Biochemist: A lysine stands out on one helix of this target, ringed by the binder's aspartates. The target is a bacterial YlxR domain-containing protein, and the binder is a nanobody.

Target sequence: MAKQKKIPMRMCLGCQEMKPKKELIRVVRTPEGEVLIDKTGKKAGRGAYICPSLSCFEKAKKGKKFEKALNHPVSPEIIEKLQQELTESEQS

Starting nanobody: QLQLVESGGGLVQAGGSLRLSCTASGSFDDMGWFRQGPGKEREFVAVIDVRDGDTYYVDSVKGRFTISRDNAKNTLYLQMNSLKSEDTAVYYCAAQRRTRGRPSYWGKGTRVTVSS

This is the structural model for those sequences.
Amino acid sequence: MAKQKKIPMRMCLGCQEMKPKKELIRVVRTPEGEVLIDKTGKKAGRGAYICPSLSCFEKAKKGKKFEKALNHPVSPEIIEKLQQELTESEQS
Amino acid sequence: QLQLVESGGGLVQAGGSLRLSCTASGSFDDMGWFRQGPGKEREFVAVIDVRDGDTYYVDSVKGRFTISRDNAKNTLYLQMNSLKSEDTAVYYCAAQRRTRGRPSYWGKGTRVTVSS
């Protein structure tokens, strides 16, 4: 039998489905207490994940899921940055 | 390729109404509207989750704008009531899929001008 790779899975805060981590956007609370979008997946700190989906983003925002998962307030400026990131065009 | 085509923009007096349409040539998980006013960055207006029908709006349009979708026509609508001068913008239809390699798809926009 061929050896099967294990794919790291995380739950999207919006739709609450388990997805491969690579398909999700990571939002991180750094040790300094800043909340940032982590494009590389390598930033130190507590992470939360969402689909690159405005609907998932809005579901998470409405339920205060980012704040709960990060145990920290999330500023309107960071919320706006997340929304912008979700609408960027990505090439194949 | 997948396309989004907006229509329904125009000139309207403050307090008036317009309905924007966006016809899609493919399947998406999210569809929504953004707008870009003169000298401003593009901002979110509304989104509908195609799977469950849930809708979300920017606070400035709640109670005035309604997003909806006709599945049979693969068409997204934005009903805009009680229009204000600050609603003047180019309105863009946008769509997304929640799978890996997630380009956002955008229409060319339709202009809405609200005169006082």
């Amino acid at each position: 039998m061929a050896k099967q790779k294990k794919i790291p899975m995380r739950m999207c805060l919006g739709c609450q489905e388990m997805k491969p981590k690579k398909e999700l956007i990571r939002v991180v609370r750094t040790p300094e207490g800043e909340v940032l979008i982590d494009k590389t997946g390598k930033k130190a700190g507590r992470g939360a994940y969402i689909c690159p989906s405005l609907s998932c983003f809005e579901k998470a925002k409405k339920g205060k899921k980012f704040e709960k998962a990060l145990n920290h307030p999330v500023s309107p400026e960071i919320i706006e940055k997340l929304q912008q990131e979700l609408t960027e065009s990505e090439q194949s | 390729q997948l396309q989004l085509v907006e229509s329904g923009g125009g000139l309207v007096q403050a307090g008036g109404s317009l309905r924007l349409s966006c016809t899609a040539s493919g399947s998406f998980d999210d569809m929504g509207w953004f707008r870009q006013g003169p000298g401003k960055e593009r901002e979110f207006v509304a989104v509908i989750d195609v799977r469950d029908g849930d809708t979300y709006y920017v606070d400035s349009v709640k109670g005035r704008f309604t997003i909806s979708r006709d599945n049979a026509k693969n068409t997204l609508y934005l009903q805009m009531n009680s229009l204000k001068s600050e609603d003047t913008a180019v309105y863009y239809c946008a769509a997304q899929r929640r799978t890996r390699g997630r380009p956002s798809y955008w229409g060319k926009g339709t202009r809405v001008t609200v005169s006082s």

How do they meet?

Structural biologist: Every structure and every effect on binding here is computed, not measured. Numbering runs sequentially along each chain, without an antibody scheme. Your lysine is target K59, salt-bridged to binder D49, D52 and D54. Nearby, binder D30, Q96 and R98 gather around target S53 to C56, where that helix begins. Each step mutates the baseline, the best nanobody so far.

Biochemist: What do D52H, Q96H and R98D do?

Structural biologist: D52 pairs with target K59, Q96 hydrogen-bonds to the target backbone at L54 and L86, and R98 contacts target S53 and C56. Predicted affinity falls sharply, and no reliable pose emerges. The charge changes may contribute, but the mutations cannot be separated.

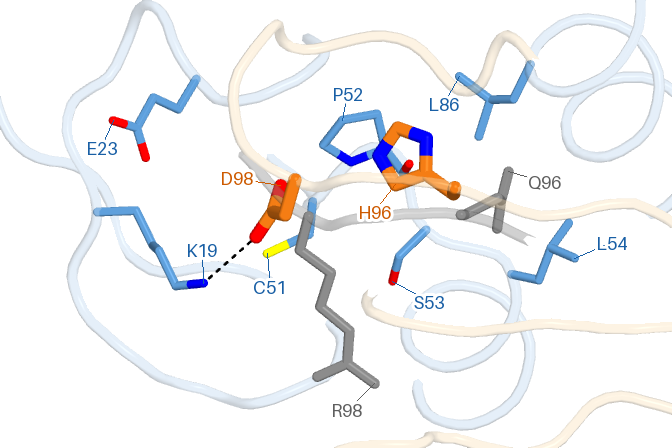
Q96H and R98D near target S53, L54 and L86, with old side chains gray, new ones orange and target residues blue. Throughout, dashed lines are the polar contacts of just the one model drawn; the text goes by what most predictions agree on, which may be fewer bonds.

Biochemist: And D30S with R100N?

Structural biologist: D30 hydrogen-bonds to target S53, S55 and the backbone of L54 and S55; R100 rests against target E23. The pair scores below the baseline. S30 merely touches target S55, and N100 grazes target K22 and E23. Aspartate suits the exposed backbone amides at a helix start, so serine probably sacrifices a helix cap.

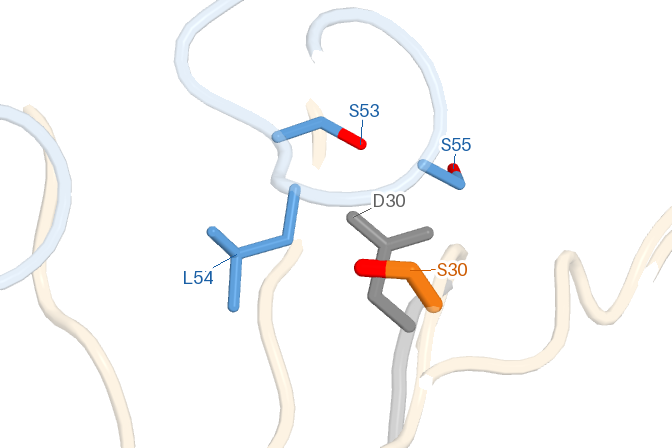
D30S beside target S53, L54 and S55.

Biochemist: What about R97Q and G101R?

Structural biologist: R97 only brushes target P52, and G101 has no regular partner. The modelled interface improves, making this the baseline. Q97 makes no lasting contact, while R101 lies against target E23, despite the like charge of K22 nearby. Binder R100 gains a backbone hydrogen bond with E23, so better seating of the loop may explain the gain.

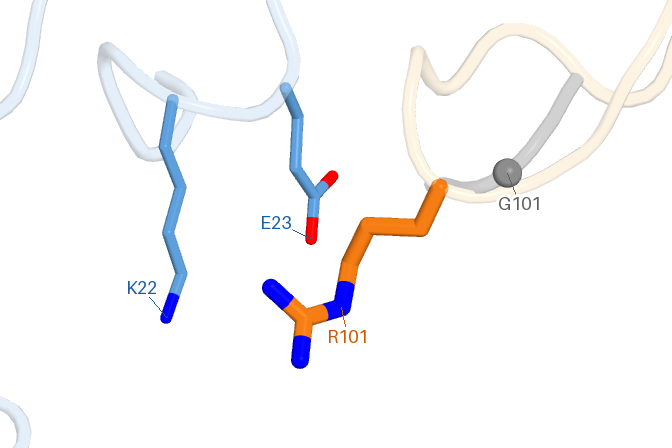
G101R with target K22 and E23.

Biochemist: How do Y56K and Q96L fare?

Structural biologist: Y56 lies across target E58 and K59, hydrogen-bonding to the latter; Q96 bonds to the target backbone at P52, L54 and L86. The variant scores far below the baseline, without a dependable pose. Leucine's side chain cannot make those bonds, and lysine may repel K59.

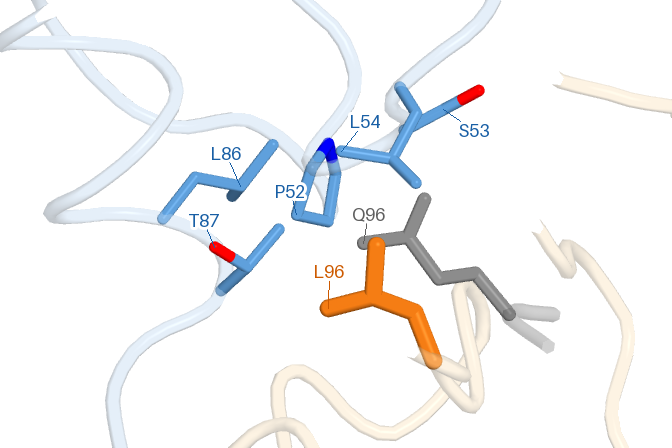
Q96L among target P52, L54 and L86.

Biochemist: Take R51E, T99N and S104E.

Structural biologist: R51 forms a salt bridge with target E17, T99 touches target E23, and S104 touches target T87. The modelled interface deteriorates badly, leaving the nanobody's placement uncertain. Repulsion from E17 or crowding near T87 is plausible, though there are no contacts to check.

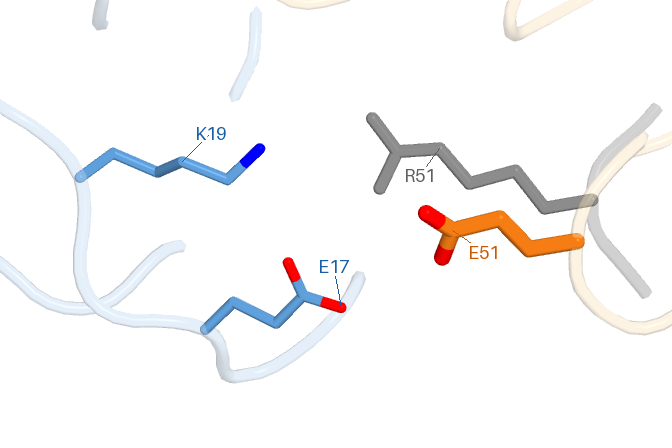
R51E near target E17 and K19.

Biochemist: What happens with Q96H, R100I and P103G?

Structural biologist: Q96 has those backbone bonds, R100 contacts target E23 to I25 and K39, and P103 meets target Q91. Predicted affinity rises, and all three carry forward. H96 sits against target S53 and L54, I100 and G103 hardly reach the target, and binder R101 now meets target P52. With hydrogen bonds lost, the contacts don't explain the gain. Histidine at 96 is evidently tolerated in this setting.

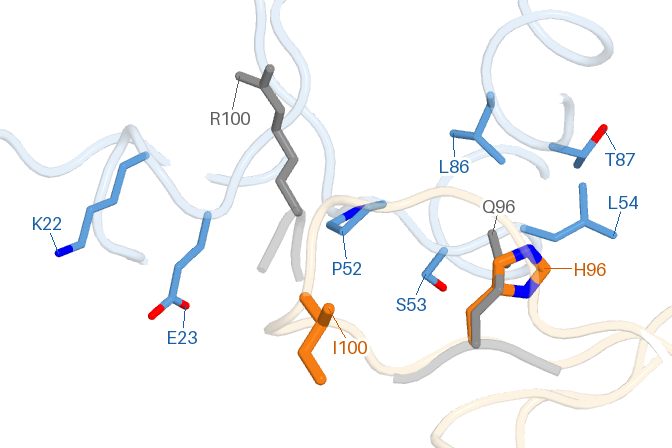
Q96H and R100I with target E23, P52, S53 and L54.

Biochemist: And D30S together with R98Y?

Structural biologist: D30 still caps the target helix, while R98 lies against target C51 and C56, near K19. This scores far below the baseline and yields no convincing pose. Losing the cap probably hurts again, and a rigid ring may fit poorly where arginine can bend.

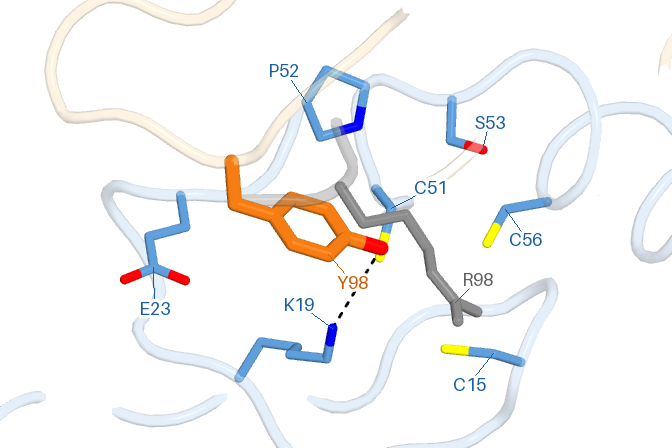
R98Y near target K19, C51 and C56.

Biochemist: What comes of V50L, R51H and S104A?

Structural biologist: V50 has no stable contact, R51 pairs with target E17, and S104 hydrogen-bonds to target T87's backbone. The modelled interface improves, and this becomes the baseline. Neither L50 nor H51 holds a contact, so the E17 bridge looks dispensable. A104 nestles against T87, and both it and binder H96 bond to target L86's backbone. A smaller side chain may let the backbones approach, though alanine's contribution isn't isolated.

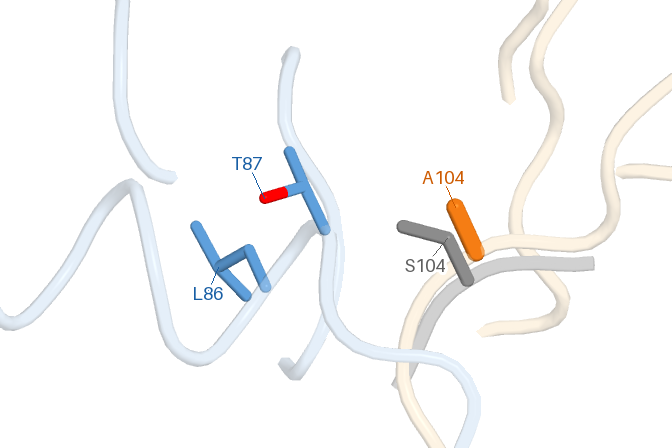
S104A beside target L86 and T87.

Biochemist: How about D52Y, D54A and R101Q?

Structural biologist: Both aspartates pair with target K59, and R101 touches target P52. Predicted affinity falls steeply. Y52 hydrogen-bonds to target E17 instead, A54 has no partner, and Q101 skims target P52 and Q91. Binder D49 also lets go of K59, suggesting that the acidic cluster works as a unit.

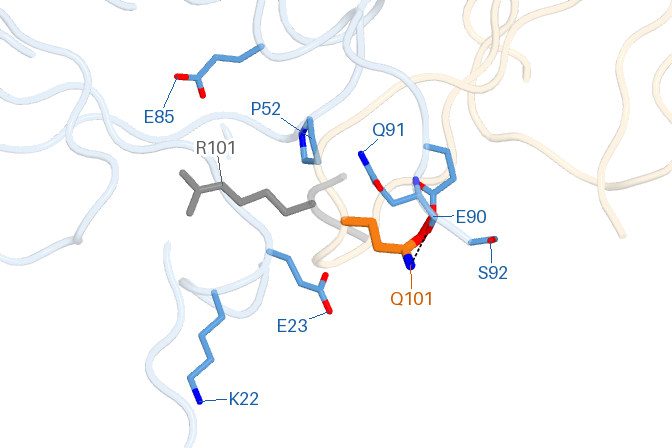
R101Q near target E23, P52 and Q91.

Biochemist: What do T99I and R102Q change?

Structural biologist: T99 leans on target E23, and R102 shares a backbone hydrogen bond with target E90. The result scores below the baseline. Both replacements make only glancing contact, and that bond disappears. Arginine's charge may help hold the loop near the target's acidic tail.

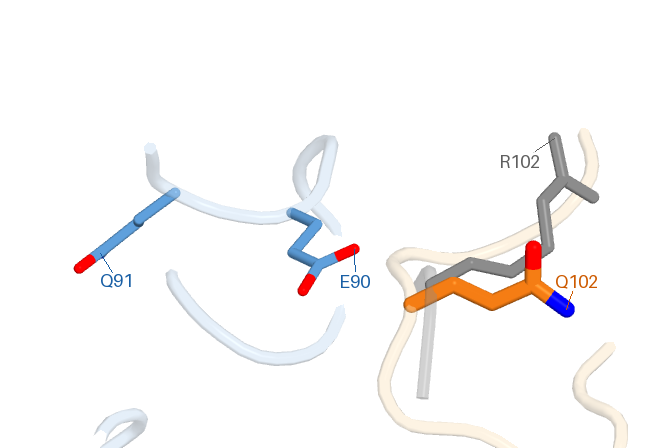
R102Q with target E90 and Q91.

Biochemist: Consider D52E, Y56R and G103N.

Structural biologist: D52 bridges to target K59, Y56 covers target E58 and K59, and G103 grazes target E85, L86 and E88. The modelled interface deteriorates severely, with no trustworthy pose. Glutamate keeps the charge but lengthens the reach, and arginine brings positive charge toward K59; either could hurt, as could losing glycine's flexibility.

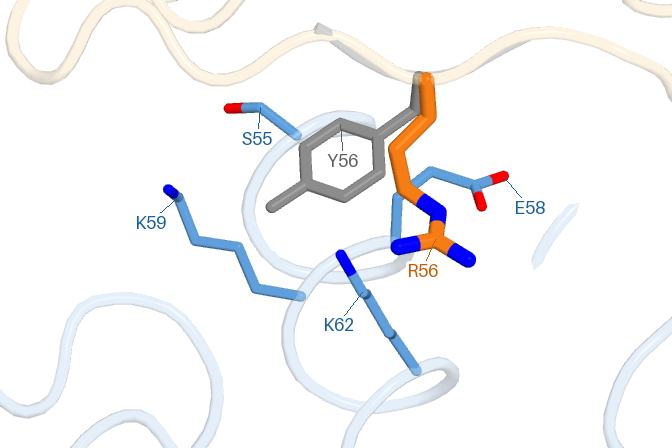
Y56R, overlaid on the earlier design's pose, near target E58, K59 and K62.

Biochemist: And Y56R with D52S?

Structural biologist: The old residues both contact target K59, with Y56 also on target E58. Again predicted affinity falls a long way, and the pose is unresolved. Binder G103 is intact, so disturbing the lysine's partners appears sufficient.

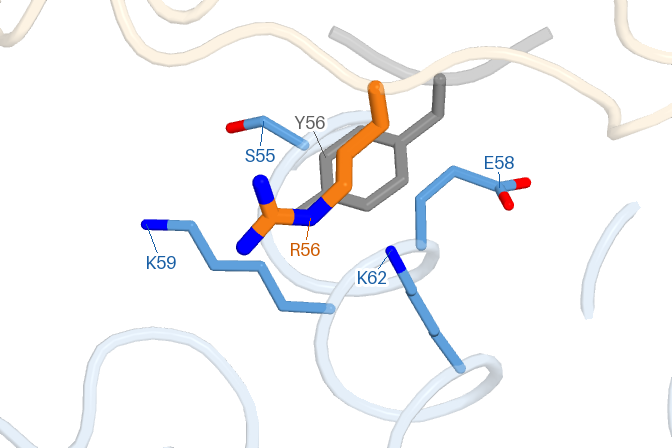
Y56R beside target S55, E58, K59 and K62.

Biochemist: What of D52T, Y56E and R98N?

Structural biologist: D52 and Y56 flank target K59; R98 touches target C51 and C56 and hydrogen-bonds to S53 and S55. This scores far below the baseline. In a shifted pose, T52 is unengaged and N98 keeps only target S53. E56 retains its packing and gains a salt bridge to target K62, but the binder's own K62 approaches that same lysine. The new bridge apparently cannot repay the losses.

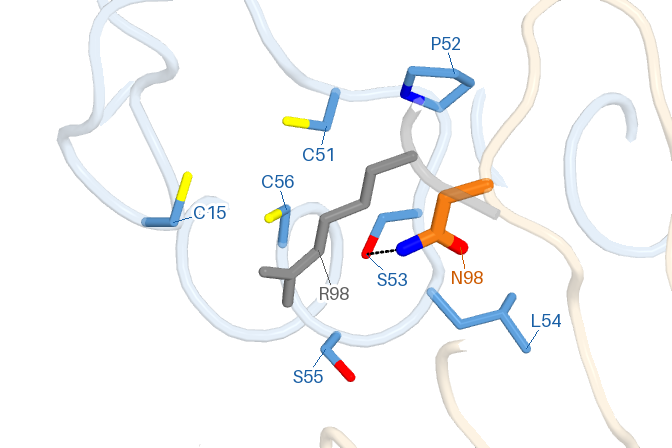
R98N among target C51, S53, S55 and C56.

Biochemist: How does D52W with R98L turn out?

Structural biologist: D52 supplies its bridge to target K59, and R98 its bonds to target S53 and S55. There is a large fall in predicted affinity. W52 bonds to target E17, and binder D49 loses K59 too. L98 fits against target C51, P52 and S53 without hydrogen bonds, so packing alone seems a poor substitute.

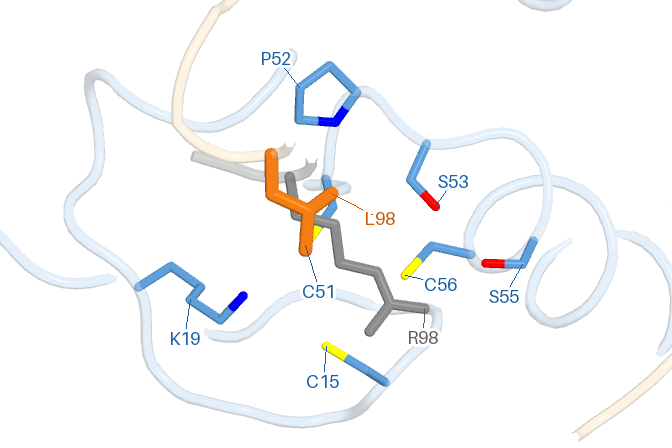
R98L near target C51, P52 and S53.

Biochemist: And D52S, H96Q and R102Y?

Structural biologist: D52 pairs with target K59, H96 contacts target P52 to L54 and L86, and R102 bonds to target E90's backbone. The modelled interface deteriorates. S52 has no partner, Q96 bonds to target L54's backbone, and Y102 lies on target I25 and K39. Binder D30 loses its backbone bonds, so a weakened cap may add to the missing bridge.

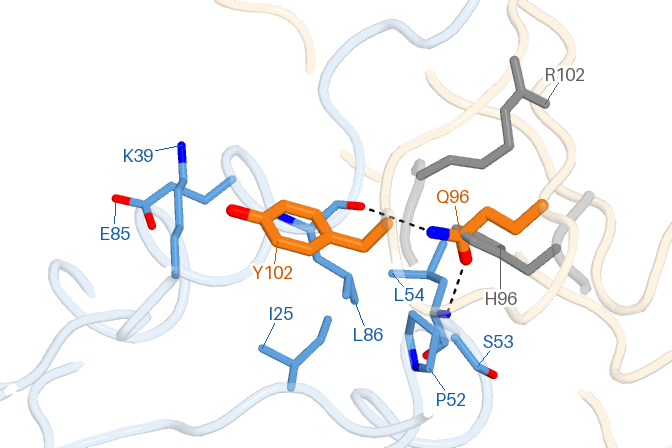
H96Q and R102Y with target I25, K39, S53 and L54.

Biochemist: What follows from H96Q, R101G and A104S?

Structural biologist: H96 and R101 touch target P52, while H96 and A104 bond to target L86's backbone. Restoring these starting residues scores far below the baseline. Q96 and S104 still bond to L86, but G101 loses contact, and binder F44 and V47 come away from target L54 and S55. Hydrogen bonds alone may not make up for looser packing.

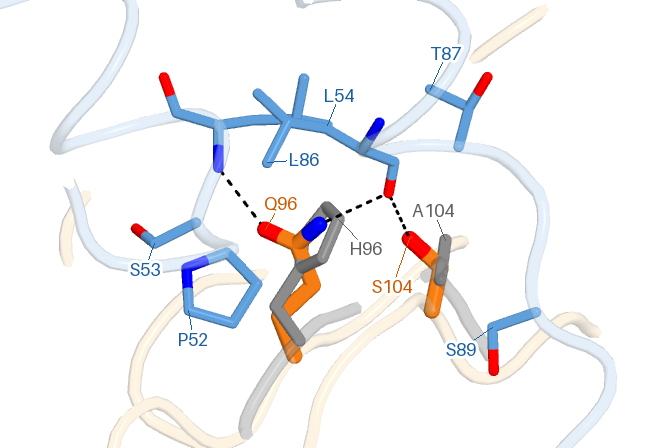
H96Q and A104S near target L54, L86 and T87.

Biochemist: Suppose the mutations are R98L, R101Y and A104Y.

Structural biologist: R98 grips the start of the target helix, R101 meets target P52, and A104 adjoins target L86 and T87. Predicted affinity falls heavily. L98 disengages, Y101 moves onto target I25, and Y104 trades the L86 bond for one to target L54's backbone. Binder F44 loses L54, perhaps displaced by the added bulk.

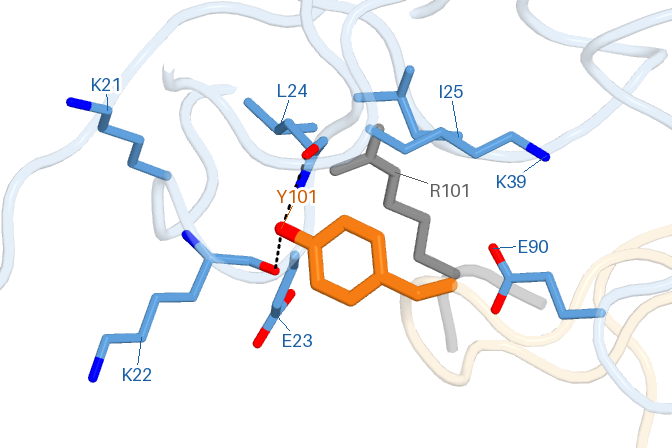
R101Y near target E23, I25 and K39.

Biochemist: What about Y56L, R101I and G103N?

Structural biologist: Y56 spans target E58 and K59, R101 rests on target P52, and G103 lightly brushes the target around L86. The modelled interface deteriorates greatly, and no credible pose forms. Losing the aromatic face or the loop's flexibility could be responsible.

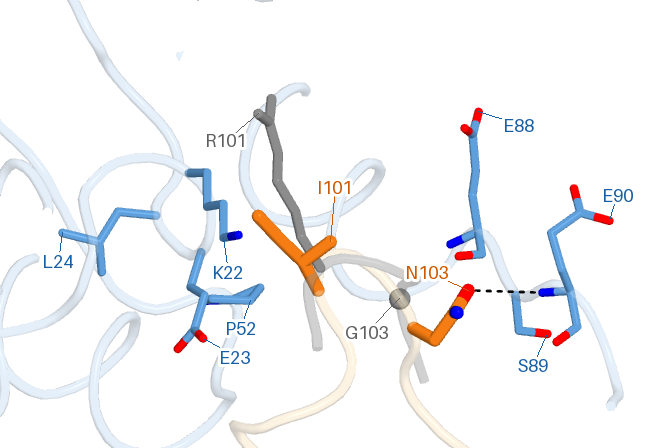
R101I and G103N with target E23, P52 and E88.

Biochemist: Which design comes out best overall?

Structural biologist: The baseline carrying V50L, R51H, Q96H, R97Q, R100I, G101R, P103G and S104A. It scores far above the start, with a confidently predicted interface.

Its sequence: QLQLVESGGGLVQAGGSLRLSCTASGSFDDMGWFRQGPGKEREFVAVIDLHDGDTYYVDSVKGRFTISRDNAKNTLYLQMNSLKSEDTAVYYCAAHQRTIRRGAYWGKGTRVTVSS

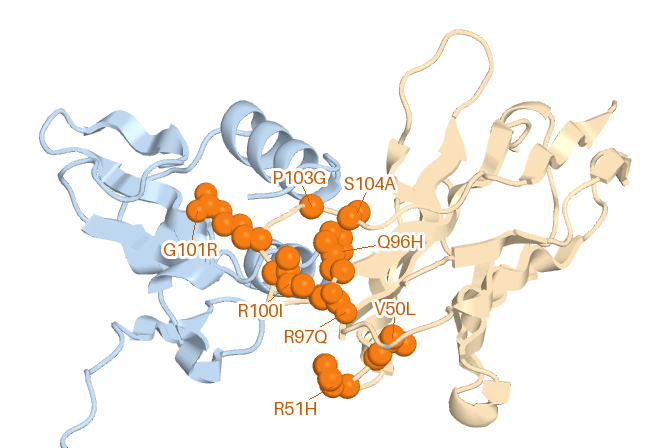
The final complex, with the target pale blue, the binder pale orange and side chains that differ from the start as orange spheres.

Biochemist: So what does this target want from a binder?

Structural biologist: The predictions favor aspartates at binder 49, 52 and 54 around target K59, with binder Y56 laying its ring over target E58 and K59. At the start of that helix, they favor a capping aspartate at binder 30 and an arginine at 98 that both packs and hydrogen-bonds. Binder F34, F44, V47 and W106, never mutated here, provide nonpolar surface around target L54 and T87.

The preferred binder loop combines H96 and R101 against target P52, R102 beside target E90, flexible G103, and small A104 against target L86 and T87. Since mutations always come in groups, these individual preferences remain inferences. The predictions argue against breaking up the acidic cluster, replacing binder D30, Y56 or R98, or putting a large side chain at 104, even when the substitute finds a new contact.